# Mutating a nanobody against an EfeO-type cupredoxin-like domain

The target is an EfeO-type cupredoxin-like domain-containing protein from the Terrabacteria group.

Target sequence: MAAAPAAHAARAAATKVTIAGFAYSPGTLTVGRGTTVTWTNTDAAPHTVTSEGGGPLRSATLRAGDSYTFTFNSPGTYSYFCTFHPHMHGTVVVR

Starting nanobody, numbered sequentially along the chain: QVKLEESGGGLVQAGGSLRLSCAASERTFNSNSAAWFRQAPGAEREFVAVITPKGDITYYADSVKGRFTISRDNAKVTVYLQMNNLKREDTAVYFCAVGEGRRGSYSGGVDQYWGQGTQVTVSS

Predicted complex (target, then binder):
């Protein structure tokens, strides 16, 4: 009988960003390569997760309760914003 | 800070049209996205529409898409909601809102400011 796969901390690195109060929380997130980040909108207003410049983040419109996921495989600094609320900014730093 | 005044509400028959206006006291309004929300009696305030500062991007709640149009005239520091083919379900107090960047230069968030609302009543 196989031992349970080591219940070691080998779970996929996964981290949540909450969109609430017209802000991304946390506003700056530092993760390792291979981390999947999930944004969940808890505001009534719609929001997006859209890369500044030519970055890879490009969510659909997130209505209340909607989520967007992205897996970061390349190190770098990934700045993003909401297309409906341009002053609403966040950053993911991937090491 | 910015003050918002909604107007144009009233009583209208189902199938009819109304145009709401929201005039702002400060030209900083023009640098921020503006939105309409509505609240029916006993309900939570719900999103209706949003428009970006330049007016180039709009988004609508599913319940109003195709019937309502948000627009803005930055010279008049005003945002509009054209409401066509009105239904009884559209009866609510309509609120104009604007999001301003939080205090400081480059912040991570936005503060919402609200008008006092204008009543729209759709009769059958």
């Amino acid at each position: 009988m196989a031992a349970a796969p080591a219940a070691h901390a080998a779970r996929a690195a996964a981290t949540k960003v909450t969109i609430a109060g017209f802000a991304y929380s946390p506003g700056t997130l530092t993760v390792g390569r291979g981390t999947t980040v999930t944004w969940t909108n808890t505001d009534a207003a719609p929001h997006t997760v859209t890369s500044e410049g030519g970055g890879p983040l490009r969510s659909a419109t997130l209505r209340a309760g909607d989520s967007y996921t992205f897996t970061f495989n390349s190190p770098g600094t990934y700045s993003y914003f909401c297309t409906f609320h341009p002053h609403m900014h966040g950053t993911v730093v991937v090491r | 800070q910015v003050k918002l005044e909604e107007s144009g509400g009233g009583l209208v028959q189902a199938g009819g049209s109304l145009r709401l206006s929201c005039a702002a006291s400060e030209r900083t309004f023009n640098s921020n996205s503006a939105a309409w929300f509505r609240q029916a009696p006993g309900a939570e305030r719900e999103f209706v529409a949003v428009i970006t500062p330049k007016g180039d991007i709009t988004y609508y709640a599913d319940s109003v898409k195709g019937r309502f149009t948000i627009s803005r005239d930055n010279a008049k520091v005003t945002v509009y909601l054209q409401m066509n083919n009105l239904k009884r379900e559209d009866t609510a107090v309509y609120f104009c809102a604007v999001g301003e960047g939080r205090r400081g230069s480059y912040s991570g968030g936005v503060d919402q400011y609200w008008g006092q609302g204008t009543q729209v009543t759709v009769s059958s």

All structures and binding effects here are computed predictions rather than lab measurements.

## G108N

The nanobody's G108, in CDR3, grazes target residues F22, H87, M88 and H89. The G108N mutant is predicted to underperform its parent, the starting design, which we keep. The mutant has no reliable docked position, perhaps because this stretch of loop needs glycine's small size or flexibility.

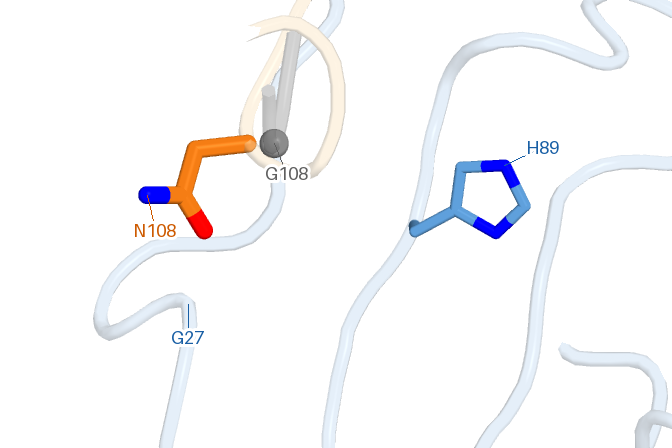
G108N near target G27 and H89, with the old side chain gray, the new one orange and target residues blue. Throughout, dashed lines are the polar contacts of just the one model drawn; only those that persist from model to model count as bonds in the text.

## S33T + Y106N

In CDR1, S33 hydrogen-bonds to the backbone of target F84, while Y106 in CDR3 rests against target H89. Per the model, changing both probably boosts affinity, and this mutant becomes the parent.

T33 keeps the hydrogen bond and also contacts target H85, plausibly through its extra methyl group. N106 only brushes H89. Elsewhere, the nanobody's T52 settles against F84, and its N32 loses a hydrogen bond to target H87. We can't divide the credit between the mutations.

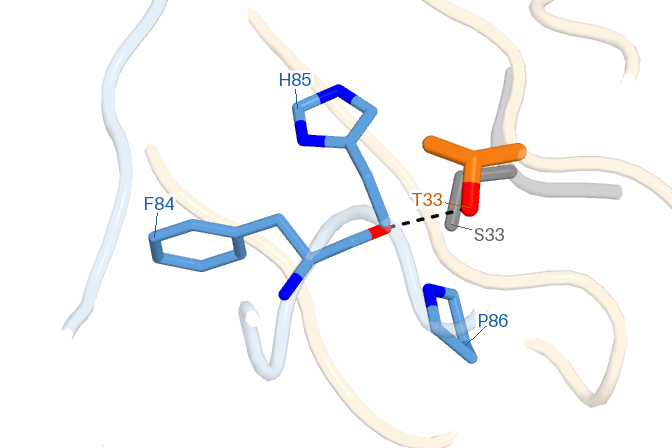
S33T beside target F84, H85 and P86.

## G99Q

G99, in CDR3, has no steady contact with the target. With glutamine here, the modelled interface binds about the same, so the parent stays.

Q99 reaches target F22 and H85 and hydrogen-bonds to the latter. However, the nanobody's F47 loses contact with target A45, and G108 loses a backbone hydrogen bond that the parent makes to target H89. The gains and losses may cancel.

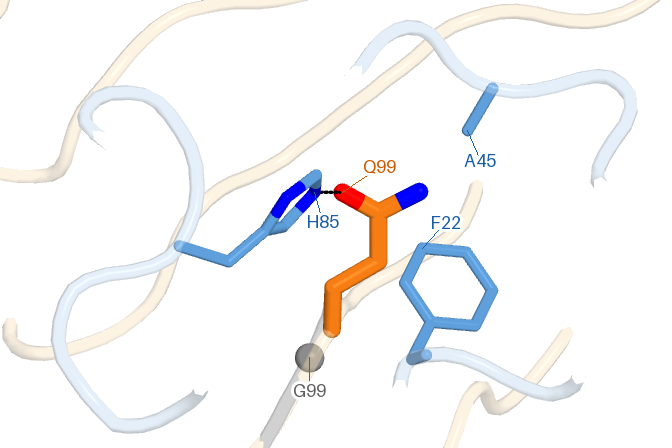
G99Q with target F22, A45 and H85.

## V50E

V50, in CDR2, sits against the ring of target F84. If V50E is introduced, the predicted verdict for binding is severe impairment, and we discard it. No convincing complex forms. Burying a carboxylate against a phenyl ring likely means stripping away its water with nothing to compensate.

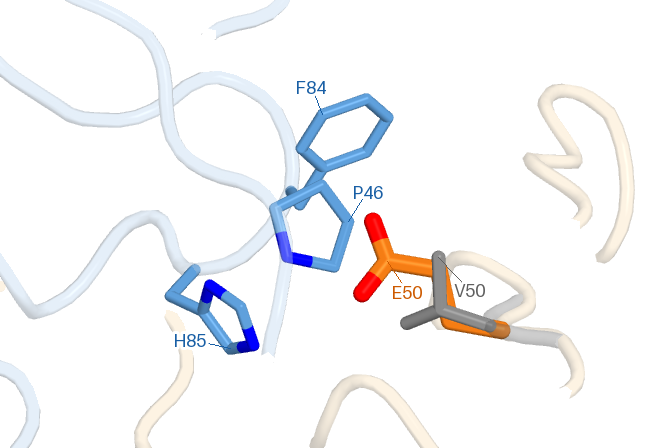
V50E laid onto the parent's pose, near target P46, F84 and H85.

## V50Y

This time an aromatic side chain replaces the valine next to target F84. What V50Y does, in the prediction, is sharply reduce binding, so valine stays. Again the docking is uncertain. Tyrosine is uncharged but much larger, which suggests that space is limited here.

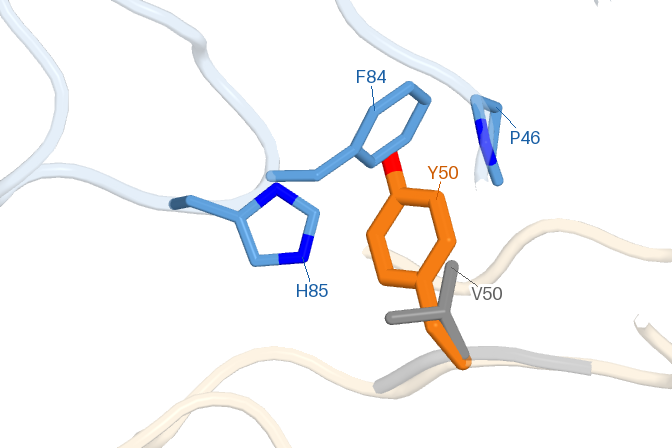
V50Y laid onto the parent's pose, near target P46, F84 and H85.

## G109R

G109, in CDR3, lightly touches target F22, A23 and H87. The G109R mutant's predicted binding outperforms the parent's, and we carry it forward.

R109 lies against A23, on a target strand. No salt bridge appears, so the benefit may come from arginine's long hydrocarbon stem covering the alanine, or from a less floppy loop.

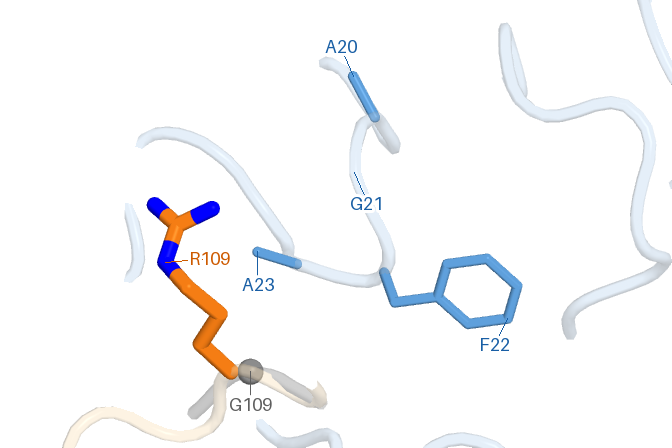
G109R alongside target A20, G21, F22 and A23.

## N106Y

In the current parent, N106 hydrogen-bonds to target H89, and this mutation restores the original tyrosine. Per the model, N106Y probably lowers affinity a great deal, so we keep asparagine.

The mutant finds no dependable binding mode. Losing the hydrogen bond may contribute, but the starting design docks with tyrosine here. The ring's effect seems to depend on context, which now includes T33 and R109.

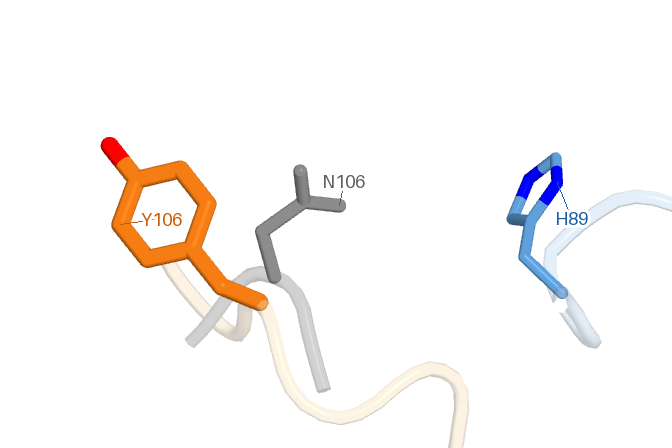
N106Y next to target H89.

## S31A + T33A

In CDR1, S31 skims target H87, while T33 hydrogen-bonds to the F84 backbone and contacts F84 and H85. For the double alanine mutant, the computed interface binds worse, and the parent stands.

A33 still touches H85, the backbone of A31 hydrogen-bonds to H87, and the nanobody's P53 meets target P86. The bond to F84 is gone, though, since alanine has no hydroxyl. That loss is a plausible cause, but S31A could also contribute.

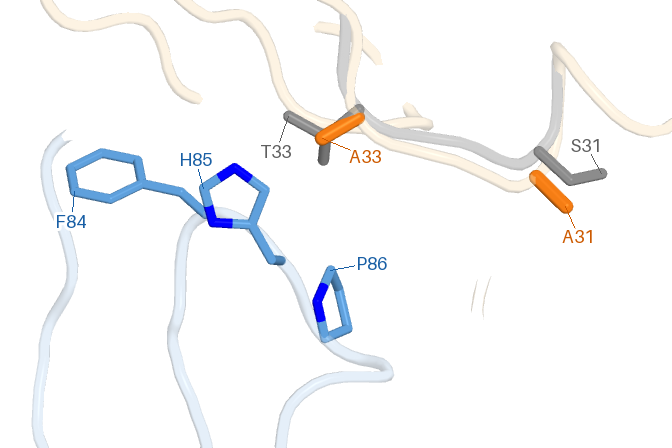
S31A + T33A, with target F84, H85 and P86.

## T33D + R109S

T33 holds the target's F84 backbone and touches H85, and R109 covers target A23. If both mutations are introduced, the expected verdict is heavy impairment, so neither is kept.

There is no trustworthy structure to inspect. Aspartate cannot donate a hydrogen bond as threonine does, and serine offers A23 much less surface than arginine. Either could be responsible.

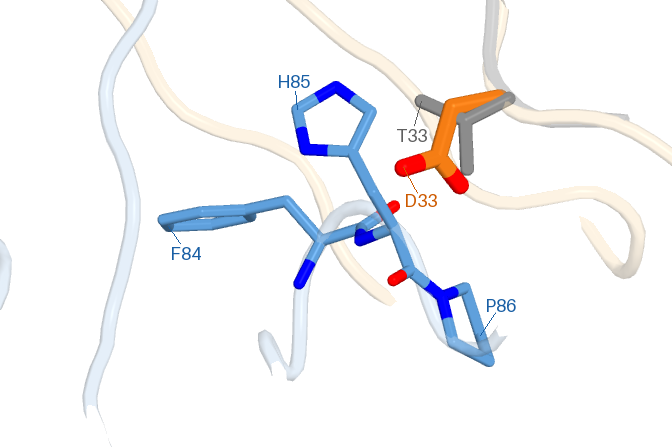
T33D laid onto the parent's pose, near target F84, H85 and P86.

## V50I + Y59F

V50 touches target F84, and its CDR2 neighbor Y59 spreads across target P46, T61, R63 and F84. What this pair does, basically, is leave predicted binding as it was, and the parent is unchanged.

F59 keeps the same partners, suggesting that the ring matters more than the hydroxyl. I50 adds P46, while the nanobody's F47 loses target A45. Position 50 apparently accepts a slightly larger branched hydrocarbon, unlike glutamate or tyrosine.

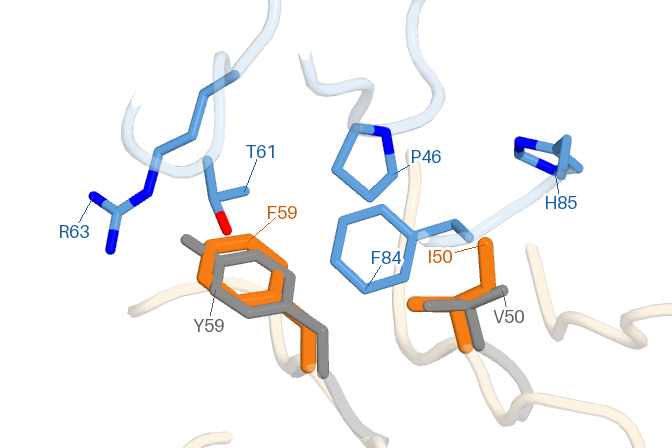
V50I + Y59F among target P46, T61, R63, F84 and H85.

## S107G

S107, in CDR3, makes only glancing contact with target H89. The S107G mutant is predicted to underperform the parent, so serine remains. G107 touches H89 just as faintly, and the contacts don't explain the drop. Glycine may loosen the loop beside G108, whose backbone bonds to H89.

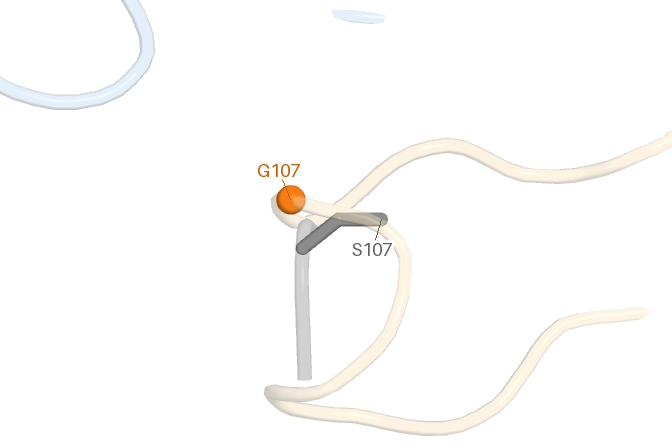
Close-up of S107G, with no target residue near enough to draw.

## S107Y

The same serine, at the fringe of target H89, now becomes a tyrosine. Per the model, S107Y probably lowers affinity steeply, and we drop it. The nanobody no longer docks convincingly. With so little direct contact at this position, the ring may be disturbing the shape of CDR3.

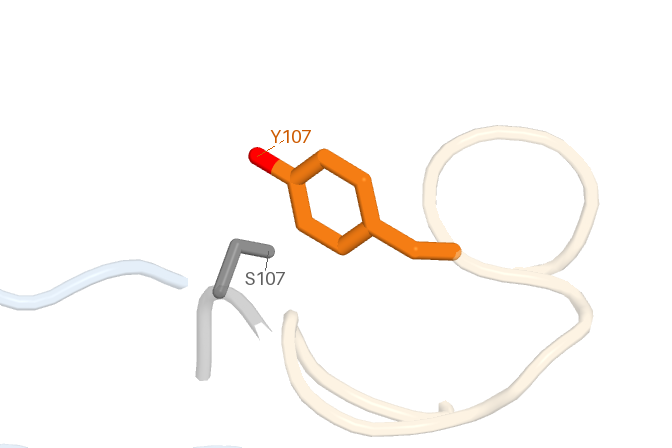
S107Y laid onto the parent's pose, with no target residue near enough to draw.

## G108Y

G108 makes a backbone-to-backbone hydrogen bond with target H89. For the G108Y mutant, the modelled interface binds far worse, so glycine stays.

As with asparagine, no clear binding mode emerges. Both results suggest that a side chain here keeps the loop from lying close to the target's strand.

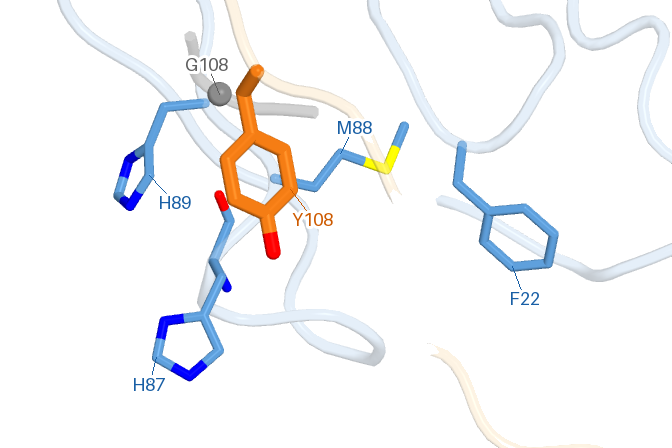
G108Y with target F22, H87, M88 and H89.

## G101P

G101, in CDR3, just brushes target H87. If G101P is introduced, the predicted verdict for binding is improvement, and this mutant becomes the parent.

P101 now nestles against H87. Proline's ring gives the histidine a nonpolar surface to rest on, and its restricted backbone may also hold the loop in a shape suited to binding.

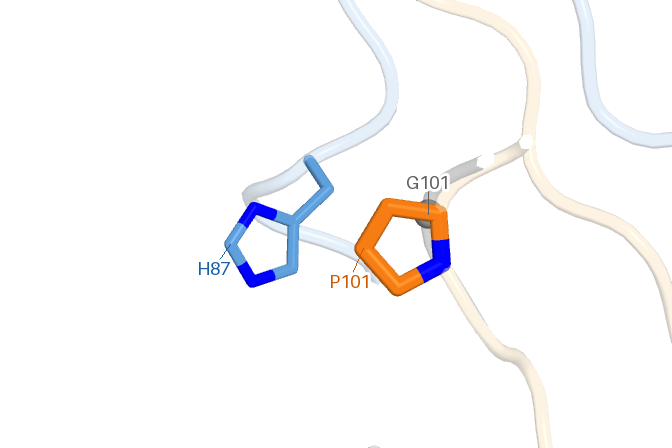
G101P beside target H87.

## T33S + S107T

T33 hydrogen-bonds to the target's F84 backbone and touches H85, while S107 grazes target H89. What these swaps do, according to the model, is leave binding about where it was, so we stay with the parent.

S33 keeps the hydrogen bond but loses H85, and the nanobody's P53 picks up target P86. T107 remains marginal to H89. Both positions retain a small side chain with a hydroxyl, which may be what counts.

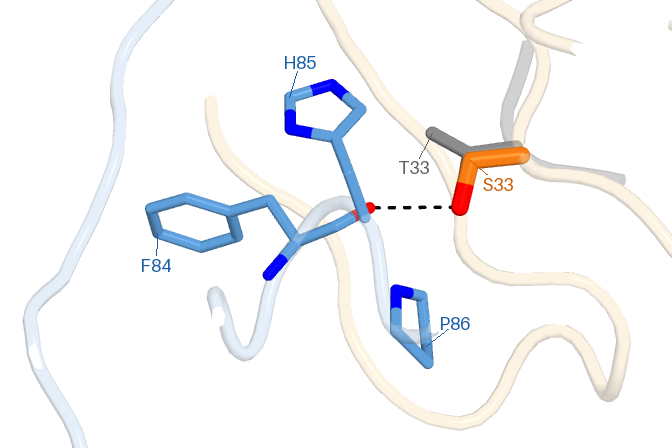
T33S near target F84, H85 and P86.

## T33D + I57G

T33 and CDR2's I57 both engage target F84, through its backbone and by nonpolar contact, respectively. The double mutant's predicted binding falls far below the parent's, and we set it aside.

The complex cannot be placed reliably. Removing a hydrogen-bond donor and a hydrophobic side chain together probably undoes the grip on F84. Both T33D mutants fare badly, but each carries another mutation, so aspartate's own effect is unresolved.

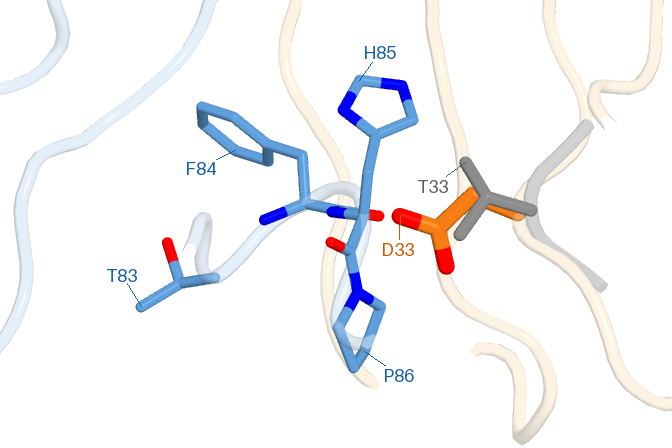
T33D laid onto the parent's pose, near target T83, F84, H85 and P86.

## What this target wants

The best design carries S33T + G101P + Y106N + G109R. It is predicted to bind far better than the starting nanobody, with a confidently modelled interface.

Final sequence: QVKLEESGGGLVQAGGSLRLSCAASERTFNSNTAAWFRQAPGAEREFVAVITPKGDITYYADSVKGRFTISRDNAKVTVYLQMNNLKREDTAVYFCAVGEPRRGSNSGRVDQYWGQGTQVTVSS

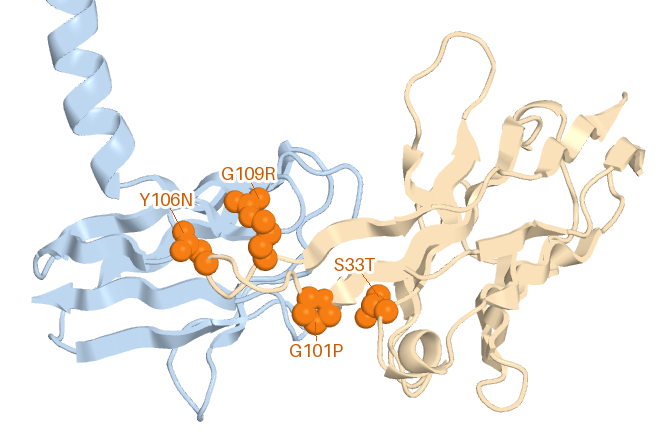
The final complex, with the target pale blue, the nanobody pale orange and the side chains that differ from the start as orange spheres.

The predictions favor a snug hydrophobic cradle for target F84, built from the nanobody's V50, T52, I57 and Y59. Position 50 suits valine or isoleucine, and position 59 an aromatic ring. At position 33, they favor threonine or serine, whose hydroxyl can bond to the F84 backbone. Nearby, the nanobody's F47 covers target A45 and P46, and its D62 forms a salt bridge with target R63, though neither was mutated.

In CDR3, the predictions favor close backbone contact, with G108 bonding to target H89 and V110 to target F22. V110's side chain also meets F22, H87 and M88, and the nanobody's Q112 leans on F22. Around this core, the preferred residues are proline at 101 against target H87, arginine at 109 over target A23, asparagine at 106, and serine or threonine at 107.

The models argue against glutamate or tyrosine at 50, replacing the glycine at 108, glycine or tyrosine at 107, and returning tyrosine to 106 in the improved loop. Losing the hydroxyl at 33 also looks risky, although it was only tested alongside other mutations.